The target is a NIPSNAP domain-containing protein from Pseudomonadota.

Target sequence: MIVEMRTYSLTPGSVSKWLRLYEEKGFPVHKEILGNLIGYFHTEIGDVNEVIHMWGYESFEDRQQRRAQLAKHADWQAFLADALPILQTQQIKILSCATFSPIR

Starting nanobody, numbered sequentially along the chain: QVQLVESGGGLVQAGGSLRLSCAASGRTFLIYAMGWFRQAQGKEREFVATINLIDGSTYYTNSVKGRFTISRDDATNTVYLQMNSLKPEDTAIYYCAASLSDLIPPGRRLRFMNYWGQGTQVTVSS

Predicted starting complex, target first:
Amino acid sequence: MIVEMRTYSLTPGSVSKWLRLYEEKGFPVHKEILGNLIGYFHTEIGDVNEVIHMWGYESFEDRQQRRAQLAKHADWQAFLADALPILQTQQIKILSCATFSPIR
Amino acid sequence: QVQLVESGGGLVQAGGSLRLSCAASGRTFLIYAMGWFRQAQGKEREFVATINLIDGSTYYTNSVKGRFTISRDDATNTVYLQMNSLKPEDTAIYYCAASLSDLIPPGRRLRFMNYWGQGTQVTVSS
Repeated sequence: MIVEMRTYSLTPGSVSKWLRLYEEKGFPVHKEILGNLIGYFHTEIGDVNEVIHMWGYESFEDRQQRRAQLAKHADWQAFLADALPILQTQQIKILSCATFSPIR
Repeated sequence: QVQLVESGGGLVQAGGSLRLSCAASGRTFLIYAMGWFRQAQGKEREFVATINLIDGSTYYTNSVKGRFTISRDDATNTVYLQMNSLKPEDTAIYYCAASLSDLIPPGRRLRFMNYWGQGTQVTVSS
């Protein structure tokens, strides 16, 4: 399993709006298509205008196929139309699991 | 790692045409979008055109719409910028860029580029 970690910086004060919008319009289709949500977090101390989420995939090819399917989905495109205006920066990391990790 | 190599820049008369190429190599399966940006002397780097590598959709800055066309070769990892009806105002260093993100806010395209080429000079004479 490989893990994709995404870190989003949002317009200041927008975390609650992002989480509400995502839960209502984005999460159902996101979860259905990607399938393996590891965790979805927002920063409590530090960079407080930030969300962090991690997804597991079987391979790079599995990730490519699922994210391509997601990108074409009308419900996802509708979510993005509402959400992208408050997204300021994005960092993406693709991780390999250590042998001792409880998630692997 | 993704490497980007531009080619096709040069000197051209106003009203003329040039075609820029950008060849991507390395872990190119990670790239969701590629595009062109330009920087005129003394100016900030600005967005010109992008292409989404998943669905083929394209976006252009207003000043180049109808004159520039971004495209890709489906058989290779190469993106092109066909520049027609060139104006002296198009004179700049043109940079190829690539994004790892499938989420690129329209007003922040420059900030969402992860890889950059070395740049190629385009000079449009009067």

All structures and binding effects here are computed predictions, not experimental findings.

## Trial 1

The starting nanobody receives Y32A in CDR1, and L100E and L103I in CDR3. Y32 rests on target R67, L100 grazes target R63 and I92, and L103 sits against target Y8, L80, L84 and L87. The calculation disfavors this set, and the start remains the running best. No reliable complex emerges, possibly because glutamate brings a charge near the target's nonpolar I92.

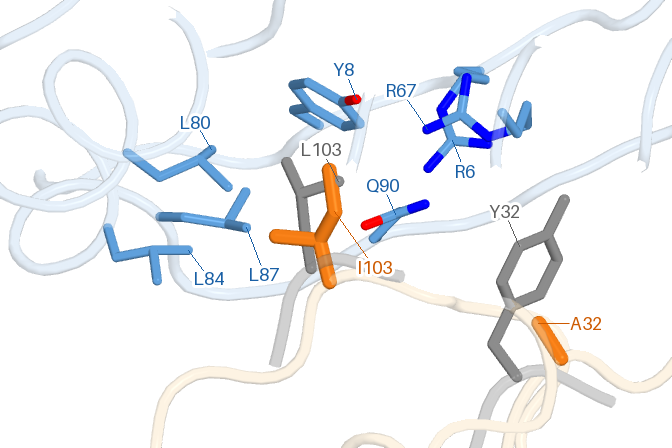
L103I and Y32A near target Y8, R67 and L80, with old side chains gray, new ones orange and target residues blue. Here and below, any dashes link polar atoms that lie close in one sampled model; the description keeps to bonds found in a majority of the models.

## Trial 2

F29S, S101T and L103M come next. In CDR1, F29 contacts target F60 and hydrogen-bonds through its backbone to target Q64. S101 hydrogen-bonds to target Q90, and L103 occupies the hydrophobic patch around target L80. Together the changes are expected to help, and all are carried forward.

S29 lies against target Q64, while T101 keeps the hydrogen bond and adds packing with target Q90 and I92. M103 reaches target Y8, W76 and L80, and binder I54 gains target K72. The new packing may outweigh the loss of binder D102's salt bridges to target R6 and R67.

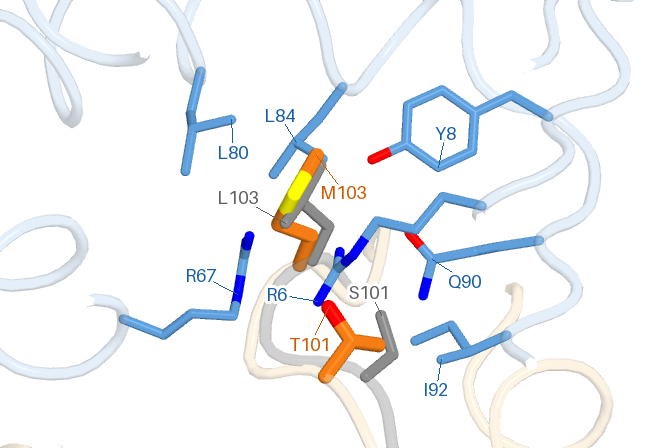
L103M and S101T beside target Y8, L80, Q90 and I92.

## Trial 3

S29D, T101N and R108Y replace residues that touch target Q64, Q90 with I92, and Q88, respectively. The calculation strongly disfavors them. The binder cannot be placed with confidence, so contacts offer no explanation.

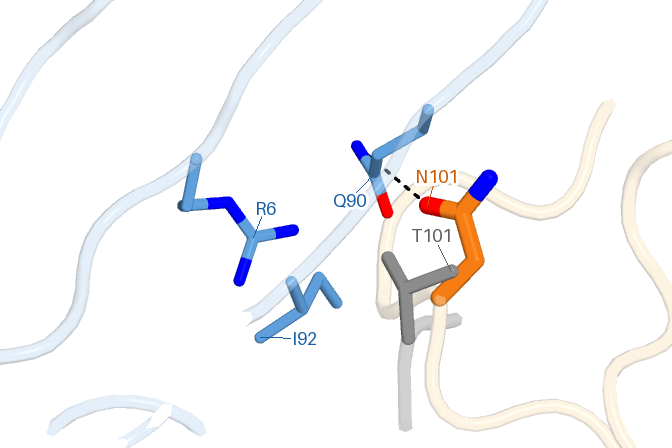
T101N with target R6, Q90 and I92.

## Trial 4

Two CDR1 changes, S29L and L30I, alter the residues facing Q64 and F60 on a target helix. The pair is expected to hurt considerably. Both new side chains are hydrophobic, but without a dependable pose the cause is unclear.

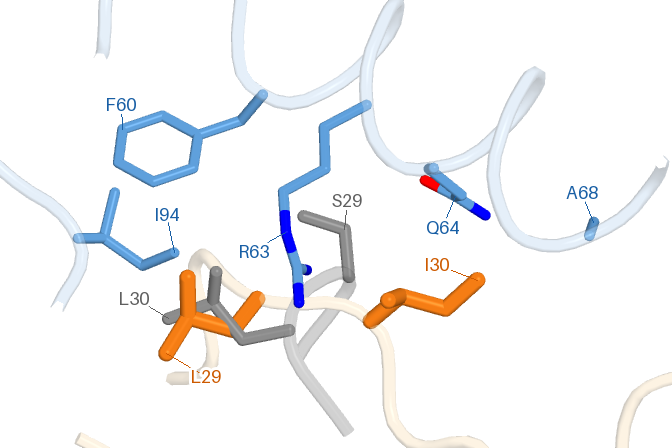
L30I and S29L near target F60 and Q64.

## Trial 5

S29R, T101R and M103L act on the contacts with target Q64, Q90 and the L80 patch, respectively. This variant is heavily disfavored by the calculation. Its placement is uncertain; arginine at 101 may be too long for the site and repelled by nearby target R6.

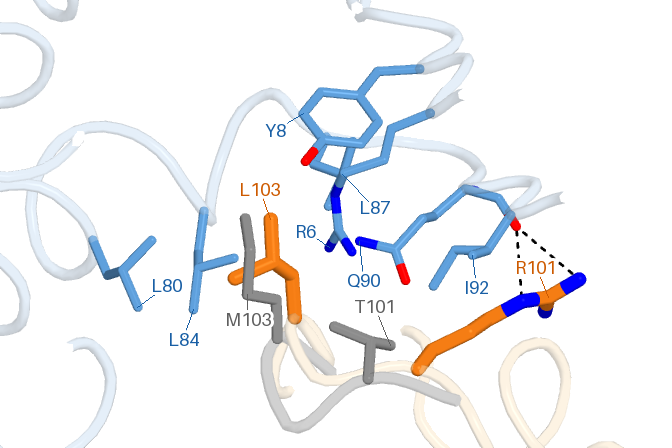
M103L and T101R among target R6, Y8, L80 and Q90.

## Trial 6

This trial combines R27M, S29L and T101W. R27 in CDR1 leans on target F60, S29 on target Q64, and T101 on target Q90 and I92. The set is expected to hurt and is dropped. No clear pose results, though tryptophan plausibly crowds a site where a small hydroxyl side chain made a hydrogen bond.

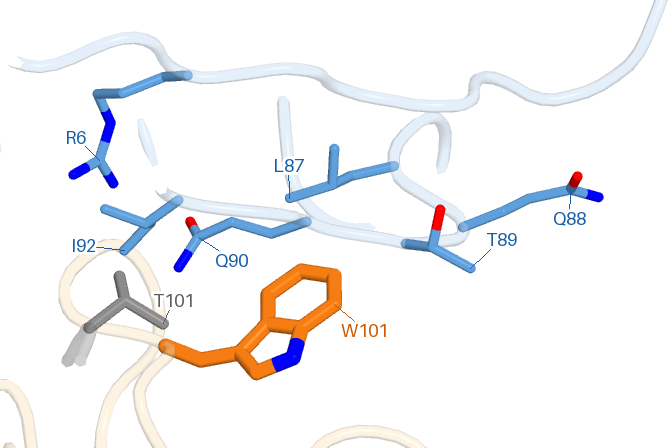
T101W beside target R6, Q90 and I92.

## Trial 7

S29E, T101S, D102L and R108K affect residues at target Q64, Q90, A71 and Q88, respectively, with D102 making only marginal contact. The calculation is essentially indifferent, and the running best stands.

E29 reaches target F60 but approaches the like charge of target E61. S101 hydrogen-bonds to target R6 and Q90, K108 bonds to the backbone of target L87, and L102 remains marginal. The new bonds and the repulsion may cancel.

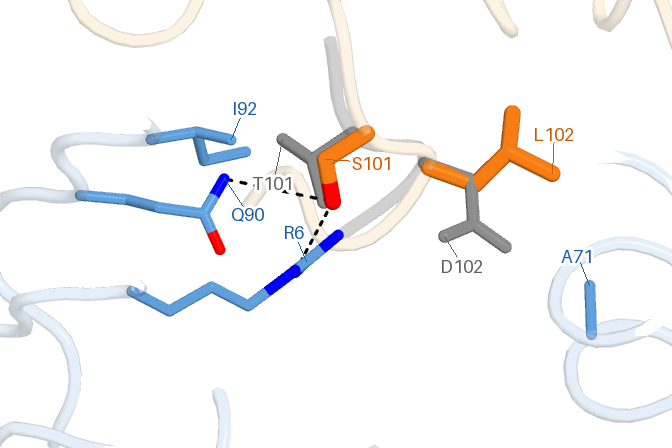
T101S and D102L with target R6, A71 and Q90.

## Trial 8

R27A, M103D and R108P replace side chains resting on target F60, the L80 patch and Q88, respectively. They are expected to hurt badly. The complex is unresolved, but burying aspartate among aromatic and aliphatic residues is a likely cost.

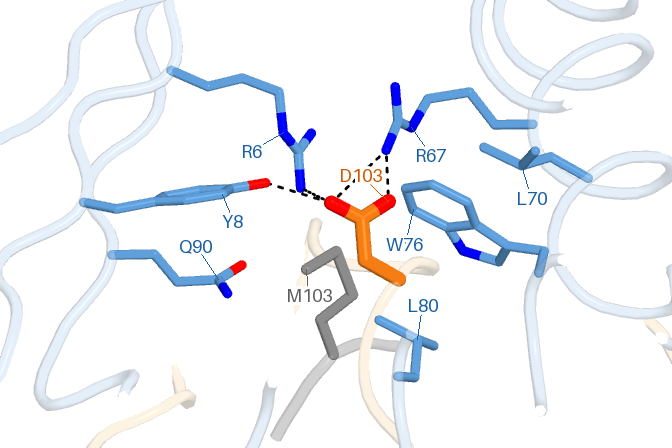
M103D near target Y8, W76 and L80.

## Trial 9

The changes are S29L, T101S, R108K and R109W. The first three positions touch target Q64, Q90 and Q88, respectively, while R109 in CDR3 has no stable partner. The calculation favors the set, which becomes the running best.

L29 lies along target E61 and Q64, S101 retains the bond to target Q90, and K108 bonds to target L87's backbone. W109 finds no lasting contact. Binder D102 regains its salt bridges to target R6 and R67, which may contribute, although no single change can be credited.

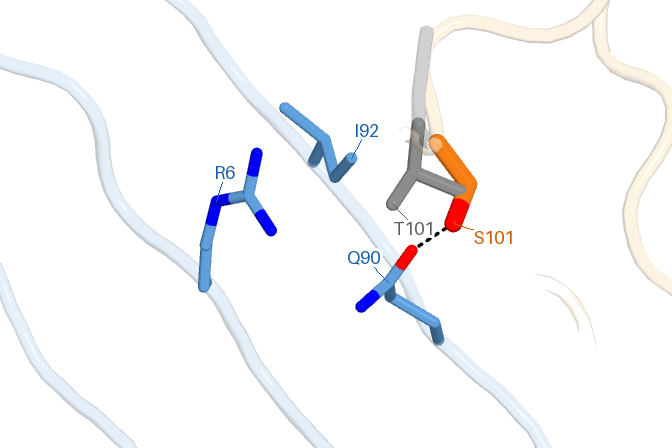
T101S beside target R6, Q90 and I92.

## Trial 10

CDR3 receives L100H, S101H, P105K and K108R. L100 contacts target I92, S101 bonds to target Q90, P105 covers target L84 and L87, and K108 bonds to the latter's backbone. The combination is strongly disfavored by the calculation. It yields no trustworthy pose, perhaps because two histidine rings fit poorly against the target strand.

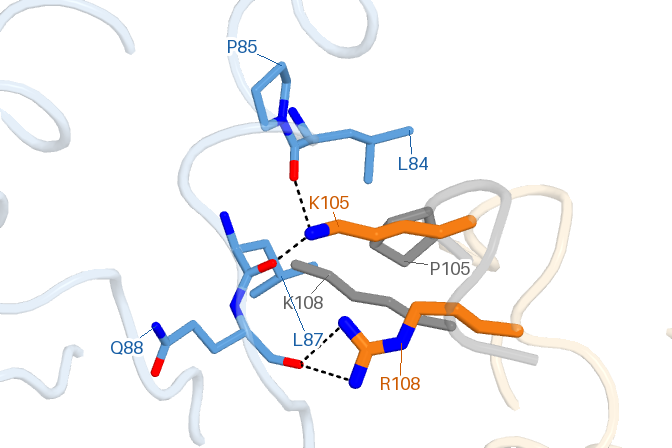
P105K and K108R near target L84, L87 and Q88.

## Trial 11

I54S shortens a CDR2 residue lying on target A68 and K72, and L100S shortens the partner of target I92. These changes are expected to hurt substantially. The binding mode becomes uncertain, suggesting that at least one site needs more nonpolar surface than serine offers.

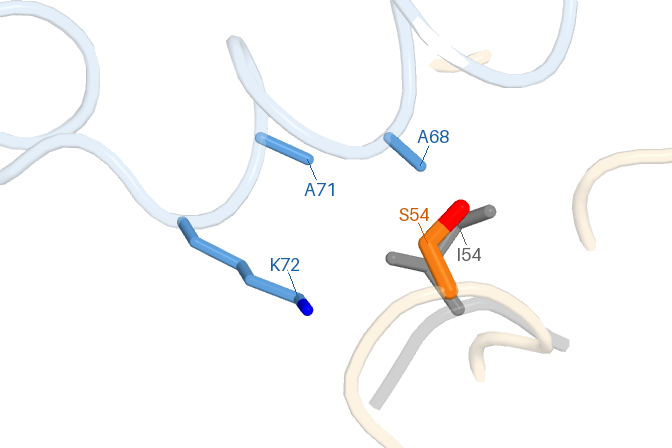
I54S with target A68, A71 and K72.

## Trial 12

L29G and I54Y accompany I104Y and R111K in CDR3. L29 meets target E61 and Q64, and I54 meets target A68 and K72. I104 only brushes target L84, as R111 does target Q88 and T89. The calculation disfavors the variant by a wide margin. No firm pose is available, but lost packing at 29 or excess bulk at 54 could be responsible.

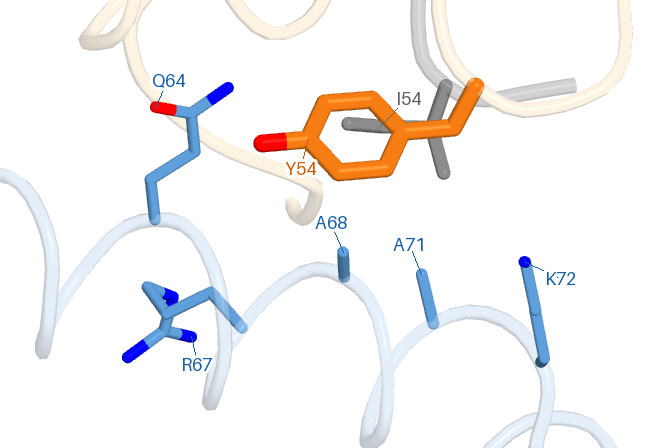
I54Y near target R67, A68 and K72.

## Trial 13

R27K, I54M, L100D and D102A are tried together. The first three positions contact target F60, A68 with K72, and I92, respectively, while D102 pairs with target R6 and R67. The set is expected to hurt greatly. The pose is unreliable; likely costs are alanine's inability to form salt bridges and a charge at the hydrophobic position 100.

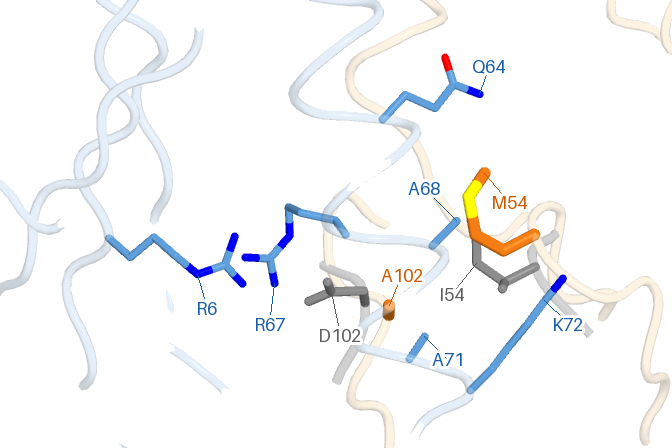
I54M and D102A with target R6, R67, A68 and K72.

## Trial 14

Y32D, M103H and P105W alter residues lying against target R63 and R67, the L80 patch, and L84 and L87, respectively. The calculation sharply disfavors them. No convincing complex forms, and polar histidine in the hydrophobic patch is one possible cause.

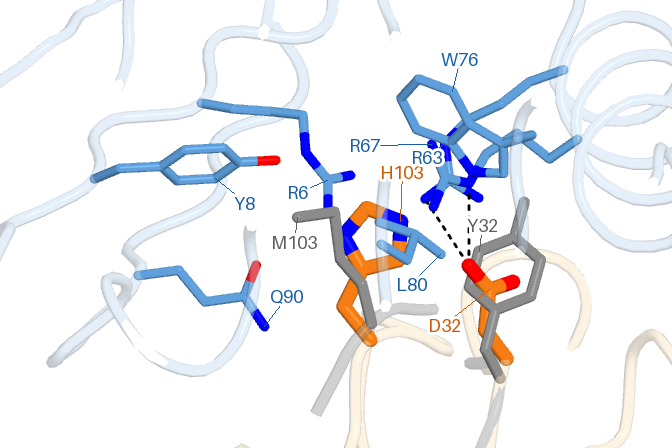
M103H and Y32D near target Y8, R63, R67 and L80.

## Trial 15

This trial makes L30I, Y32G, D55S and M103I. L30 touches target F60, Y32 touches target R63 and R67, and M103 touches target Y8, L80 and L84. D55 in CDR2 has no consistent contact. The changes are expected to help and join the running best.

I30 keeps target F60, which binder L29 now also reaches. G32 makes no stable contact, S55 skims target A71, and I103 sits on target Y8 and L80. Tyrosine at 32 thus appears dispensable here. I30 and I103 both appear in earlier disfavored sets, so a group's outcome need not apply to each member.

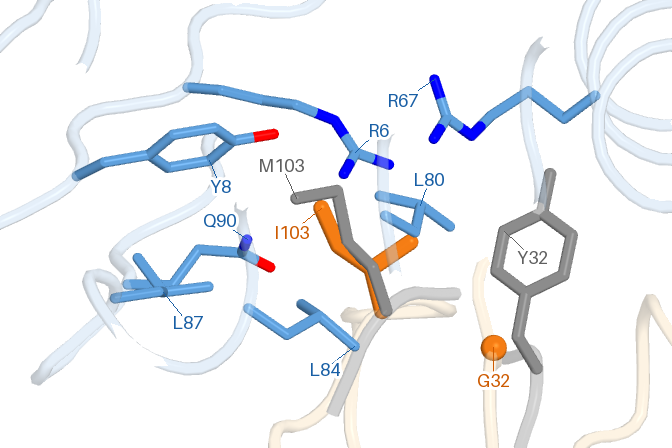
M103I and Y32G beside target Y8, R67 and L80.

## Trial 16

L29N, P105K and R111N follow. L29 rests on target F60 and E61, P105 on target L84 and L87, and R111 lightly on target Q88 and T89. The calculation disfavors the set.

N29 retains only glancing contact, while K105 hydrogen-bonds to the target backbone at L84, P85 and L87. Binder D102, I103 and K108 lose their links to target R6, Y8 and L87, respectively. These losses seem to outweigh the new bonds.

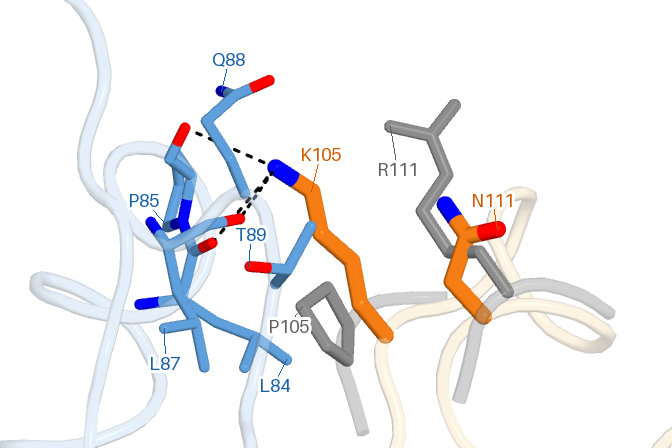
P105K and R111N with target L84, P85, L87 and Q88.

## Trial 17

R27V, I104R, R111W and F112A are combined. R27 contacts target F60, I104 and R111 are peripheral, and F112 in CDR3 spans target L87 through Q90. The variant is expected to hurt severely.

V27 keeps target F60, R104 stays peripheral and W111 settles on target T89 and Q90, but A112 loses contact. Binder I103 also leaves target Y8, and K108 loses its backbone bond. Vacating the site at 112 probably contributes.

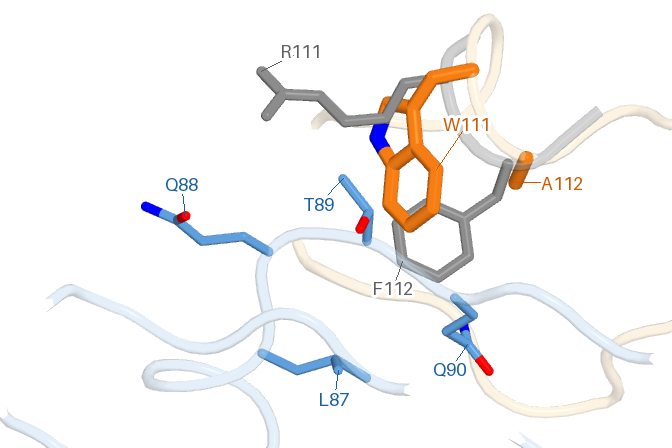
F112A and R111W along target L87, Q88, T89 and Q90.

## Trial 18

I103R changes the partner of target Y8 and L80, and P105T that of target L84 and L87. The calculation strongly disfavors the pair. Placement is again doubtful, consistent with this hydrophobic surface tolerating charged or polar groups poorly at 103.

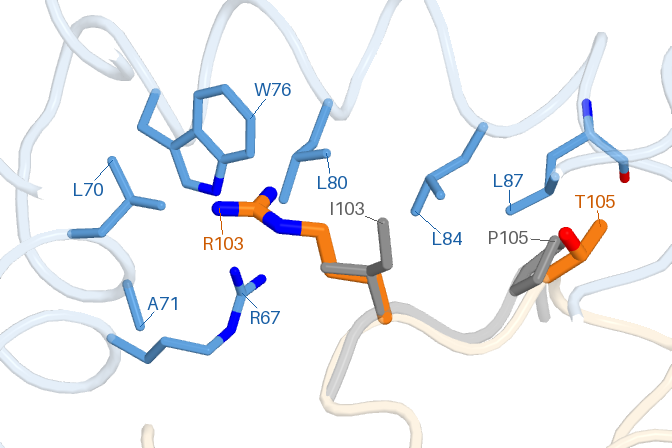
I103R and P105T, overlaid on the earlier design's pose, near target W76, L80, L84 and L87.

## Trial 19

I54L reshapes the side chain on target A68, and F112Q replaces the ring lying across target L87 through Q90. The pair is favored by the calculation and is kept.

L54 contacts target R67 and A68, and Q112 hydrogen-bonds to the backbone of target Q90. Binder I30 gains target I94, S55 settles on target A71, and the backbone of I103 bonds to target Q90. These additions may outweigh the lost links from D102 to target R6 and from I103 to target Y8.

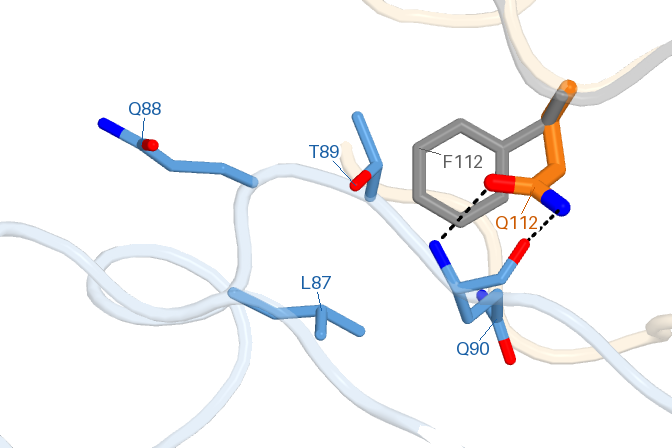
F112Q beside target L87, Q88, T89 and Q90.

## Resulting design

The trial 19 design is the best overall, and the calculation strongly favors it over the start, with a confidently predicted interface.

Final sequence: QVQLVESGGGLVQAGGSLRLSCAASGRTLIIGAMGWFRQAQGKEREFVATINLLSGSTYYTNSVKGRFTISRDDATNTVYLQMNSLKPEDTAIYYCAASLSDIIPPGKWLRQMNYWGQGTQVTVSS

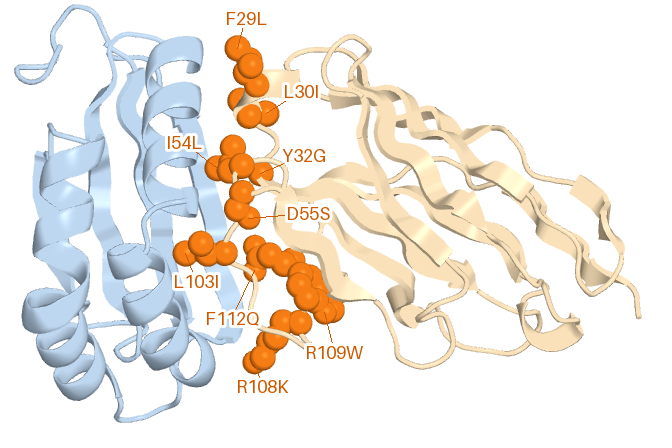
The final complex, with the target pale blue, the binder pale orange and side chains that differ from the start as orange spheres.

The predictions favor a binder that covers the target's nonpolar surfaces and hydrogen-bonds around target Q90. In CDR3, this means hydrophobic residues at 100 and 103, facing target I92 and L80, and proline at 105 over target L84 and L87. Serine or threonine suits 101, and 112 appears to need a side chain that reaches the strand, as glutamine and phenylalanine do. Aspartate at 102 pairs with target R67, although it seems replaceable when its salt bridges are absent. Along the target helix, the favored designs end up with aliphatic residues at binder 29 and 30 against target F60, and at 54 against target A68.

The calculation disfavors sets with polar or charged residues at 100 or 103, anything larger than threonine at 101, serine or tyrosine at 54, or alanine at 112. Because every trial combines changes, these preferences for single positions remain inferences.